Nanobody variants against a Hadarchaeia nucleotidyltransferase domain-containing protein

The target is a nucleotidyltransferase domain-containing protein from unclassified Candidatus Hadarchaeia.

Target sequence: MDGNWGTREMELIYGDKLVKEAVERIRKLDEKGKVQFITLYGSLVKSREGKLSDIDIAIYYDADARERFSFRVRAQGRLGGRFDIQIFQDLPTYVKKEIVSGGKVLFYKDYDFLFNVYLGTLREYSDFEKYLNTYYSYLEGVEIEEAR

Starting nanobody, numbered sequentially along the chain: QVQLVESGGGLVQAGGSLRLSCAVSGRTSGILLMGWFRQAPGKEREFVATIIWSSGETLYADSVKGRFTISRDTAKNMVFLQMNSLKIEDTALYYCAVLALSSDDDSEFLQLKAYWGQGTQVTVSS

Predicted structure:
């Protein structure tokens, strides 16, 4: 049994033609150039059997609430039921943290913008110390590699 | 990608002081946070202090607040931990850590990753 189940699953999703095609379709829908970044993340609300949706995508759409809603609906309609399309700005803080901590950035337009949103999301935690302890423990699955 | 080298550990009497240093090399763009963790034998690694790289804002574990000070030198890509009023309970292997947006080798996709140094030993004697 390999201990890399999560990593292997991530590599399969990462290489999936469906995900790459979804990103391209979202970018084509973005005629006004307001998509700042697109992320792939896990769904805590899905059944473990994966019957409803297998692929969660969060889009940061740099527009007001009405335009964000409209874009989400259009993207969802274009991509279909295998995808769950969400707008990053409209998600609960706990979901935003899941996205930044465990997700993959599939596309970004402006690195400094992405960086600042990621940093800002990490800082939204009401008990910053507890978040860092929990979060670093979650990421600690990577062994220290140095020979000494 | 990112390499971390700690220094400054050693043996010190309770009540004494030490200053740890961590030099960051390689690709230093994308660093969100830098910090210090420690691990005593038989115990889990625990958070000590962190600094937000861009702003310099700091956060400390309650057990070290008021005794330890984290600081940075952005020009030299270094972070420091000044440890004063050391206690026997502070004995541990101290690790420098970086939380950064980074990509895998052949991937253009970014992911939040933690990078760790090899650690520097701090031993506090009575």
């Amino acid at each position: 049994m390999d201990g890399n189940w999560g990593t292997r699953e991530m590599e399969l999703i990462y290489g999936d033609k469906l995900v790459k095609e979804a990103v391209e379709r979202i970018r084509k829908l973005d005629e006004k150039g307001k998509v700042q970044f697109i992320t792939l993340y896990g769904s805590l609300v899905k059944s473990r059997e994966g019957k409803l949706s297998d692929i969660d995508i969060a889009i940061y759409y740099d527009a007001d609430a009405r335009e964000r809603f409209s874009f989400r609906v259009r993207a969802q309609g274009r991509l279909g039921g295998r995808f769950d399309i969400q707008i990053f700005q409209d998600l609960p803080t706990y979901v935003k943290k899941e996205i930044v901590s465990g997700g993959k950035v599939l596309f970004y337009k402006d690195y400094d913008f992405l960086f600042n949103v990621y940093l800002g999301t990490l800082r939204e935690y009401s008990d910053f110390e507890k978040y860092l302890n929990t979060y670093y423990s979650y990421l600690e699955g990577v062994e220290i590699e140095e020979a000494r | 990608q990112v390499q971390l080298v700690e220094s400054g550990g050693g043996l010190v009497q309770a009540g004494g002081s030490l200053r740890l240093s961590c030099a960051v090399s390689g690709r230093t763009s994308g660093i969100l946070l830098m910090g210090w963790f420690r691990q005593a034998p038989g115990k889990e690694r625990e958070f000590v202090a962190t600094i937000i790289w861009s702003s310099g804002e700091t956060l400390y574990a309650d057990s070290v607040k008021g005794r330890f000070t984290i600081s940075r030198d952005t020009a030299k890509n270094m972070v420091f931990l000044q440890m004063n009023s050391l206690k026997i309970e502070d004995t541990a292997l101290y690790y420098c850590a970086v939380l950064a947006l980074s990509s895998d080798d052949d991937s253009e996709f970014l992911q939040l990753k933690a990078y760790w140094g090899q650690g520097t030993q701090v031993t506090v004697s009575s």

Nothing is measured in a lab: the structures are computed, and each effect is judged by how a prediction model rates the interface.

Variant 1. E57Q+L99A is predicted to be strongly deleterious against the starting design, which remains the reference. In the reference, binder Glu57 in CDR2 forms a salt bridge with target Arg123, and binder Leu99 in CDR3 rests against target Tyr135 and Tyr136. The variant cannot be placed reliably on the target. Glutamine removes the charge and alanine removes most of a hydrophobic side chain, so either loss could be responsible.

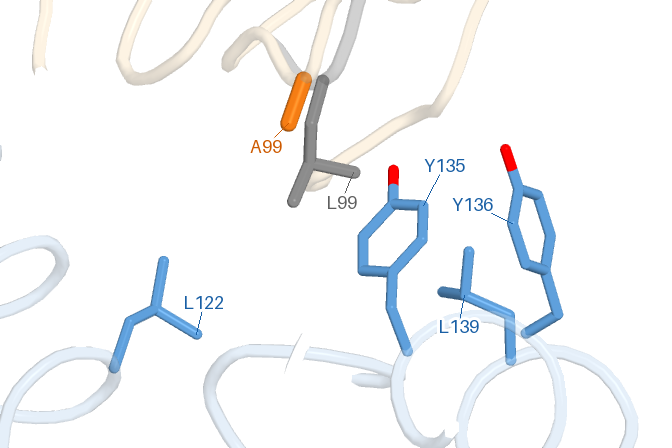
L99A is shown with target Leu122, Tyr135, Tyr136 and Leu139, with the old side chain gray, the new one orange and target residues blue. Each close-up shows one of several predicted models, with close polar atoms joined by dashes; the text counts only contacts that most of the models share.

Variant 2. T50L+S107I underperforms in silico and is dropped. Binder Thr50 in CDR2 touches target Leu132, while binder Ser107 in CDR3 has no consistent partner. With both changed, no dependable binding arrangement emerges. Leucine may be too large for the space threonine occupies, or isoleucine may disturb the CDR3 loop, but the two effects cannot be separated.

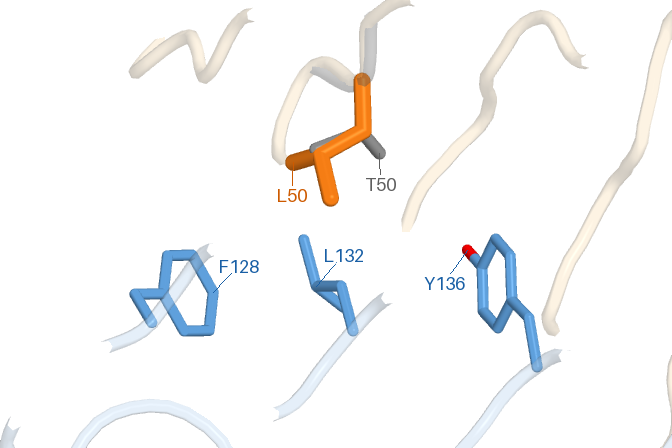
T50L is shown near target Phe128, Leu132 and Tyr136, with the variant laid onto the reference pose.

Variant 3. L59I is predicted to be neutral, and the reference stands. Binder position 59 in CDR2 lies against target Phe128 with either side chain, suggesting that this contact tolerates different branching. Elsewhere, binder Phe37 gains contact with target Asn133, and binder Gly30 loses its backbone hydrogen bond to target Tyr111.

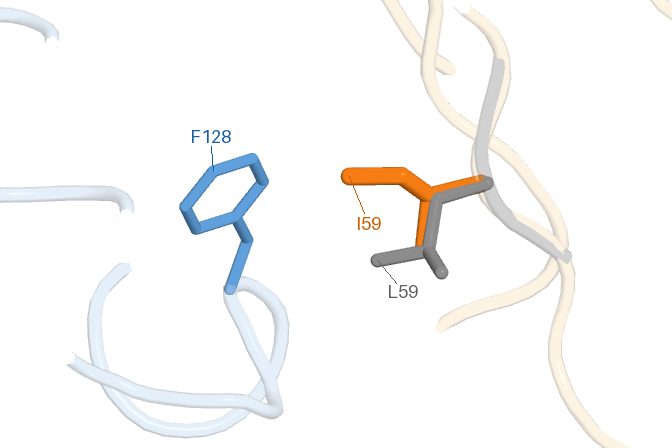
L59I appears beside target Phe128, with the old binder laid onto the new pose.

Variant 4. L110P makes no appreciable predicted difference and is not kept. Binder Leu110 in CDR3 contacts target Val105, Tyr108 and Tyr111 and shares a backbone hydrogen bond with that valine. Proline gives up the packing but keeps the bond. Binder Glu108 gains a salt bridge to target Lys20, while binder Gly30, Ile52 and Leu101 lose contacts. The backbone pairing may matter more than the side chain here, or the new bridge may offset the losses.

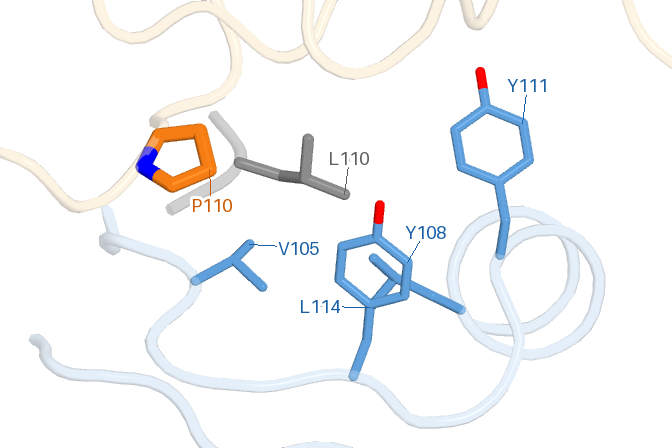
L110P is drawn with target Val105, Tyr108, Tyr111 and Leu114.

Variant 5. For L112F, the predicted effect is strongly negative, so leucine stays. Binder Leu112 in CDR3 sits against target Val100 and Tyr135, and the phenylalanine version yields no trustworthy model of the complex. Both side chains are hydrophobic, which points to size or shape: a rigid ring probably does not fit where leucine does.

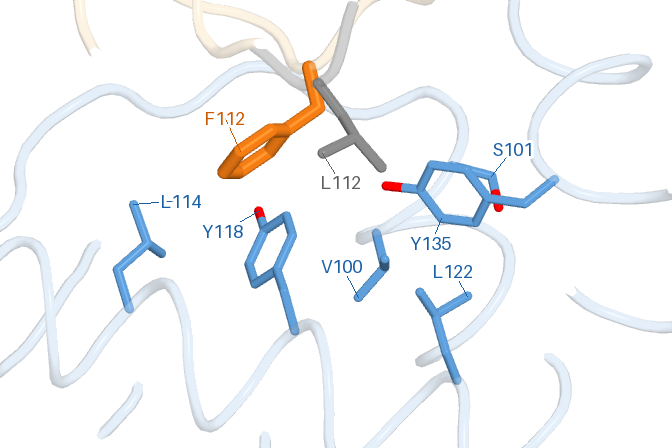
L112F is shown among target Val100, Tyr118, Leu122 and Tyr135.

Variant 6. E108Q performs on a par with the reference in silico and is not adopted. Binder Glu108 in CDR3 has no steady partner, and glutamine only grazes target Lys20, so the charge seems dispensable. Backbone hydrogen bonds appear from binder Leu99 to target Tyr136 and from binder Leu112 to target Tyr135, and binder Ala114 reaches target Tyr136. These additions bring no net predicted benefit.

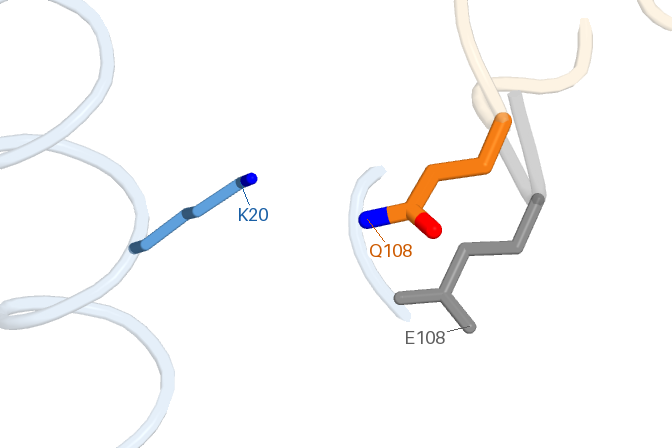
E108Q is drawn with target Lys20.

Variant 7. L99G+S107F underperforms by a wide margin in silico and is discarded. Glycine removes the binder side chain that meets target Tyr135 and Tyr136, and it may also loosen CDR3. Phenylalanine adds bulk at binder position 107, where serine has no lasting contact. No reliable complex is predicted. Like variant 1, this suggests that binder Leu99 matters, although neither variant changes it alone.

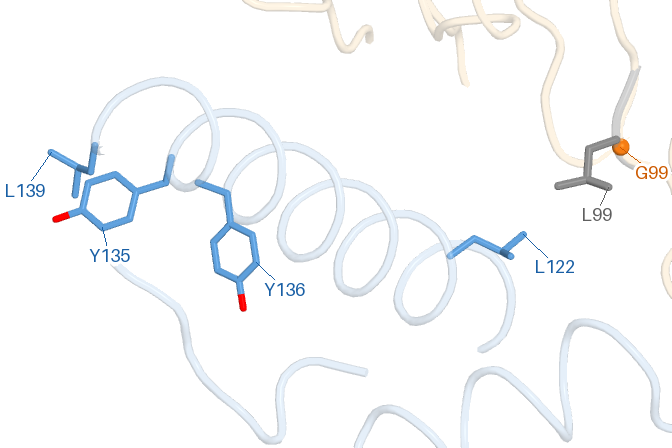
L99G appears with target Leu122, Tyr135, Tyr136 and Leu139.

Variant 8. L110A+Q111G has a large negative predicted effect, leaving the reference unchanged. Binder Leu110 and Gln111 normally run alongside a target strand, with leucine pairing to target Val105 and glutamine leaning on target Lys104. The variant's placement is uncertain. Since proline at binder position 110 is tolerated, lost leucine packing alone is an unlikely explanation. Losing the glutamine contact or making this stretch more flexible may contribute.

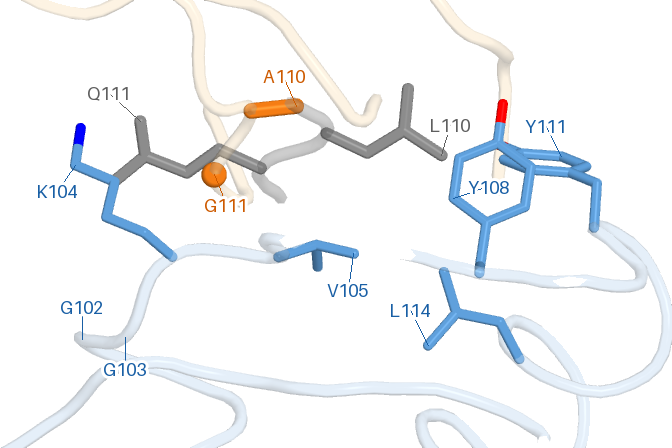
L110A+Q111G is shown with target Lys104, Val105, Tyr108 and Tyr111.

Variant 9. L112W is predicted to be severely deleterious and is set aside. Tryptophan replaces the binder leucine that contacts target Val100 and Tyr135, and again no credible arrangement results. Together with the phenylalanine result, this suggests a site with too little room for aromatic rings.

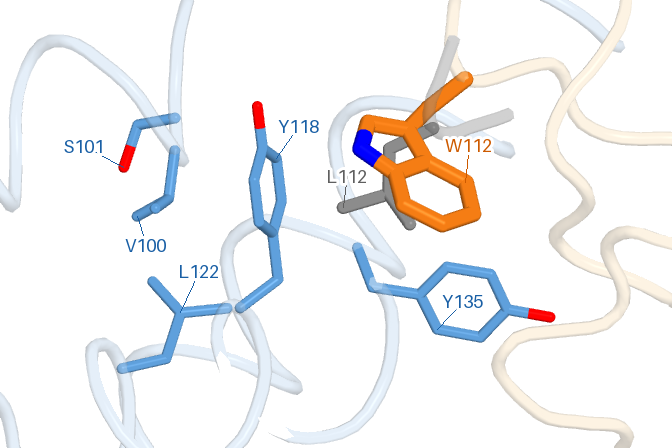
L112W is drawn among target Val100, Ser101, Tyr118, Leu122 and Tyr135.

Variant 10. S54R+F109Y outperforms in silico and becomes the reference. Binder Ser54 in CDR2 only brushes target Leu119, whereas arginine reaches far enough to form a salt bridge with target Asp112 and lie against target Phe115. In CDR3, binder Tyr109 keeps the phenylalanine's contacts with target Val105 and Leu106 and adds target Lys104. Binder Phe37 and Ala114 also gain contacts, while binder Gly30 loses its hydrogen bond. Both the charge pair and the broader strand contact are plausible contributors, and neither change can take sole credit.

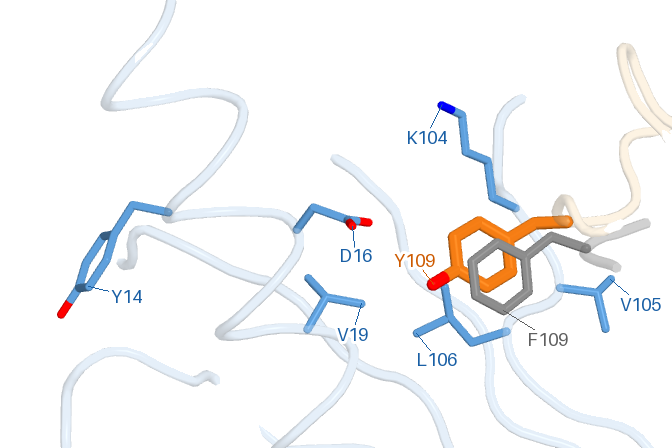
F109Y is shown with target Asp16, Lys104, Val105 and Leu106.

Variant 11. With L59E+Y115L, the predicted effect is neutral, and neither change is retained. Binder Glu59 still touches target Phe128 but brings a negative charge close to target Glu129. Binder position 115 in CDR3 has no consistent contact before or after. A new contact between binder Leu33 and target Phe128 may compensate for any repulsion, or position 59 may simply be permissive, as the isoleucine result suggests.

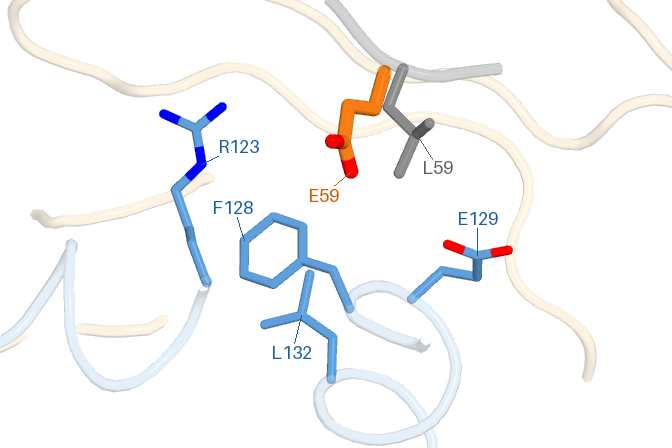
L59E appears with target Arg123, Phe128, Glu129 and Leu132.

Variant 12. V98I+Y109R is predicted to be deleterious, so the reference holds. Binder position 98 in CDR3 only skims target Tyr136 with either residue. Binder Arg109 gains a salt bridge to target Asp16 and still meets target Leu106, but it loses the tyrosine's packing against target Lys104 and Val105 and puts a positive charge near that lysine. An aromatic ring probably suits this strand better, although the isoleucine could share the blame.

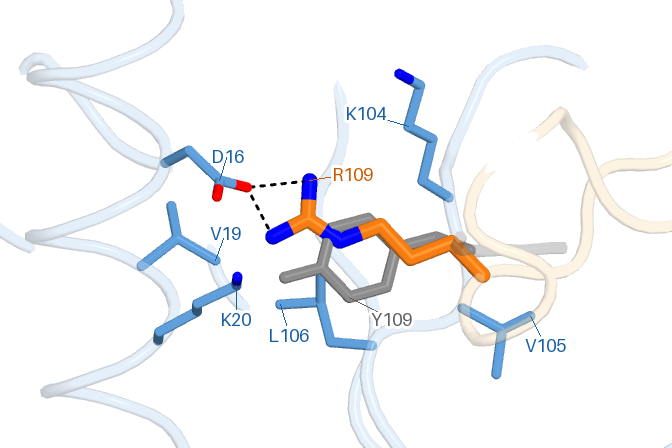
Y109R is drawn with target Asp16, Lys104, Val105 and Leu106.

Variant 13. S29V+L112I underperforms the reference in silico and is not carried forward. Binder Ser29 in CDR1 has at most a marginal contact with target Tyr111, and valine makes no steady one. Binder Leu112, which in this reference meets target Val100 and Leu122, becomes an isoleucine touching target Val100, Tyr118 and Tyr135. Binder Ala114 loses target Tyr136. Branching nearer the backbone may shift CDR3 at this apparently shape-sensitive site, but the valine's role cannot be excluded.

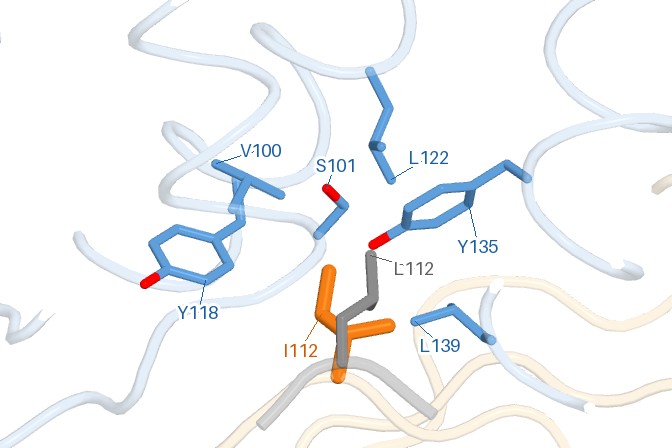
L112I is shown among target Val100, Tyr118, Leu122 and Tyr135.

Variant 14. L32M is predicted to be beneficial and joins S54R+F109Y in the reference. Binder Leu32 in CDR1 contacts target Phe115; methionine keeps that contact and extends to target Tyr118, one turn along the same helix. Its longer, flexible side chain, with a sulfur that sits well against aromatic rings, probably fills this surface more completely.

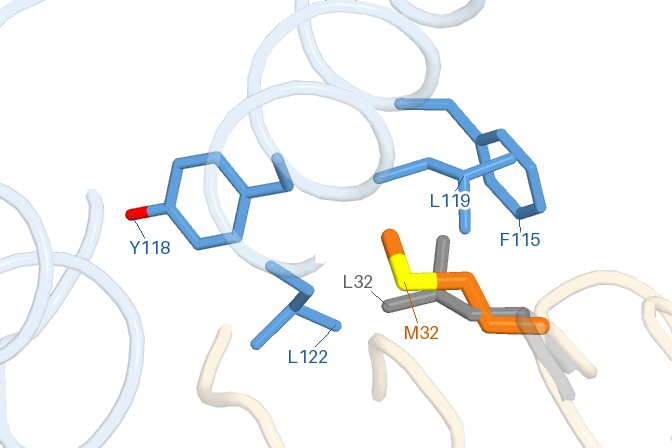
L32M appears with target Phe115, Tyr118, Leu119 and Leu122.

Variant 15. For S29W, the predicted effect is positive, and this variant becomes the reference. Binder Ser29 has no stable partner, whereas tryptophan lies against target Tyr111. Binder Leu101 in CDR3 also gains a backbone hydrogen bond to that tyrosine. The large ring plausibly covers a surface that serine and valine are too short to engage, and it may steady the tyrosine for the new bond.

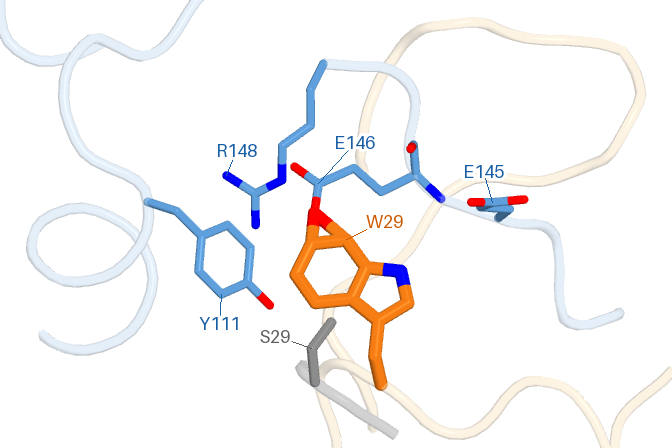
S29W is drawn with target Tyr111, Glu145, Glu146 and Arg148.

Variant 16. L33F comes out level with the reference in silico and is not kept. Binder Leu33 in CDR1 makes only glancing contact with target Leu119, Leu132 and Tyr136. Phenylalanine settles against target Leu119, Phe128 and Leu132, but binder Leu101 loses contact with target Phe115. The local gain may be cancelled by that loss.

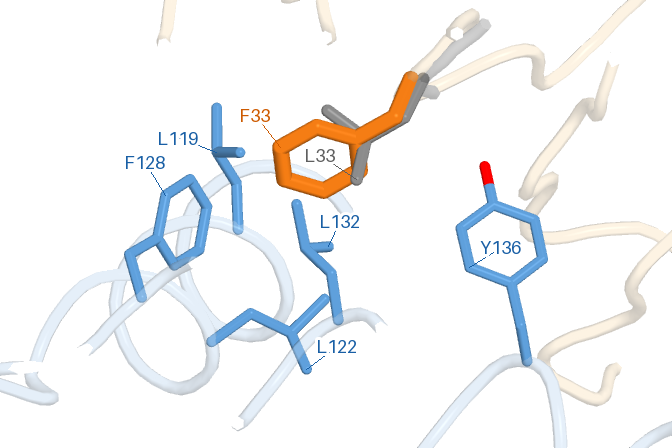
L33F is shown with target Leu119, Phe128, Leu132 and Tyr136.

Variant 17. T28R has a negative predicted effect, and threonine stays. Neither residue at this CDR1 position of the binder holds a steady target contact, so direct interactions do not explain the result. However, binder Trp29 loses target Tyr111, and binder Leu101 loses both its hydrogen bond to that tyrosine and its contact with target Phe115. Arginine may act indirectly by rearranging the loop.

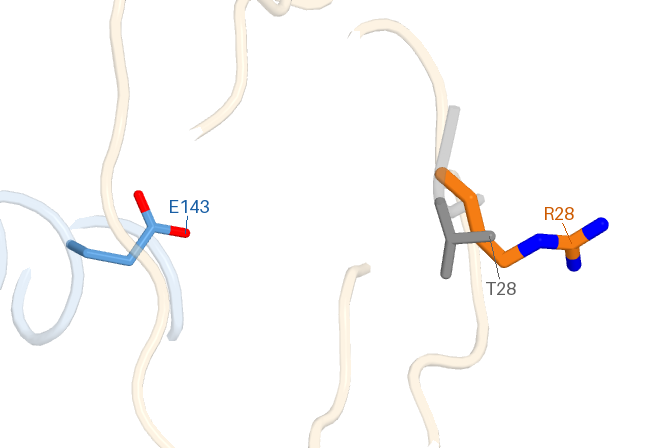
T28R appears with target Glu143.

The best design overall is variant 15, which carries S29W+L32M+S54R+F109Y. It far outperforms the starting nanobody in silico, although confidence in its predicted interface is only moderate.

Final sequence: QVQLVESGGGLVQAGGSLRLSCAVSGRTWGIMLMGWFRQAPGKEREFVATIIWRSGETLYADSVKGRFTISRDTAKNMVFLQMNSLKIEDTALYYCAVLALSSDDDSEYLQLKAYWGQGTQVTVSS

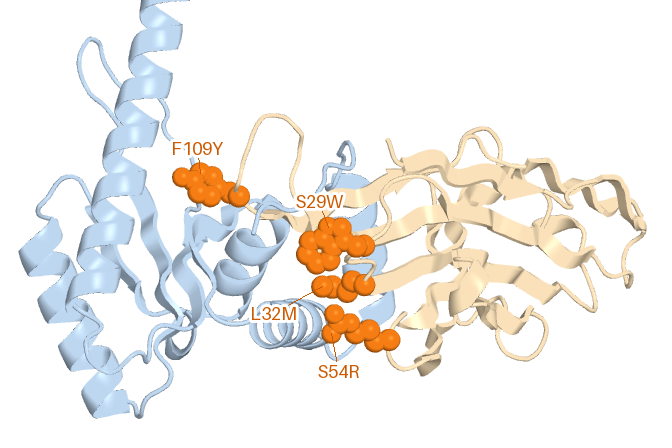
The final complex shows the target in pale blue and the binder in pale orange, with the side chains of S29W+L32M+S54R+F109Y as orange spheres.

The predictions favor a binder that covers the target's hydrophobic helical surface and pairs CDR3 with the adjoining strand. On the helix spanning target Tyr111 to Arg123, they favor a large aromatic at binder position 29, a flexible methionine at 32 and the retained leucine at 101. Binder Arg54 and Glu57 supply complementary charges for target Asp112 and Arg123, although neither is tested alone. Farther along, binder Leu99 and the framework residues Phe37, Phe47 and Trp116 cover the target surface from Glu129 to Leu139.

Along the target strand from Lys104 to Tyr108, the favored binder has an aromatic, here tyrosine, at 109, a backbone hydrogen bond at 110 and glutamine at 111. Binder position 112 appears especially selective, with leucine preferred among the residues tried. Binder positions 33, 59 and 108 tolerate the changes tried without predicted gain.

The clearest things to avoid in the binder are aromatic rings at 112 and arginine at 28. Paired changes also argue, less directly, against shrinking Leu99, trimming 110 and 111 together, enlarging Thr50, neutralizing Glu57, or placing isoleucine at 112 or arginine at 109. Added contacts alone do not ensure a predicted benefit: the favored changes extend a side chain's reach while leaving the CDR3 packing in place.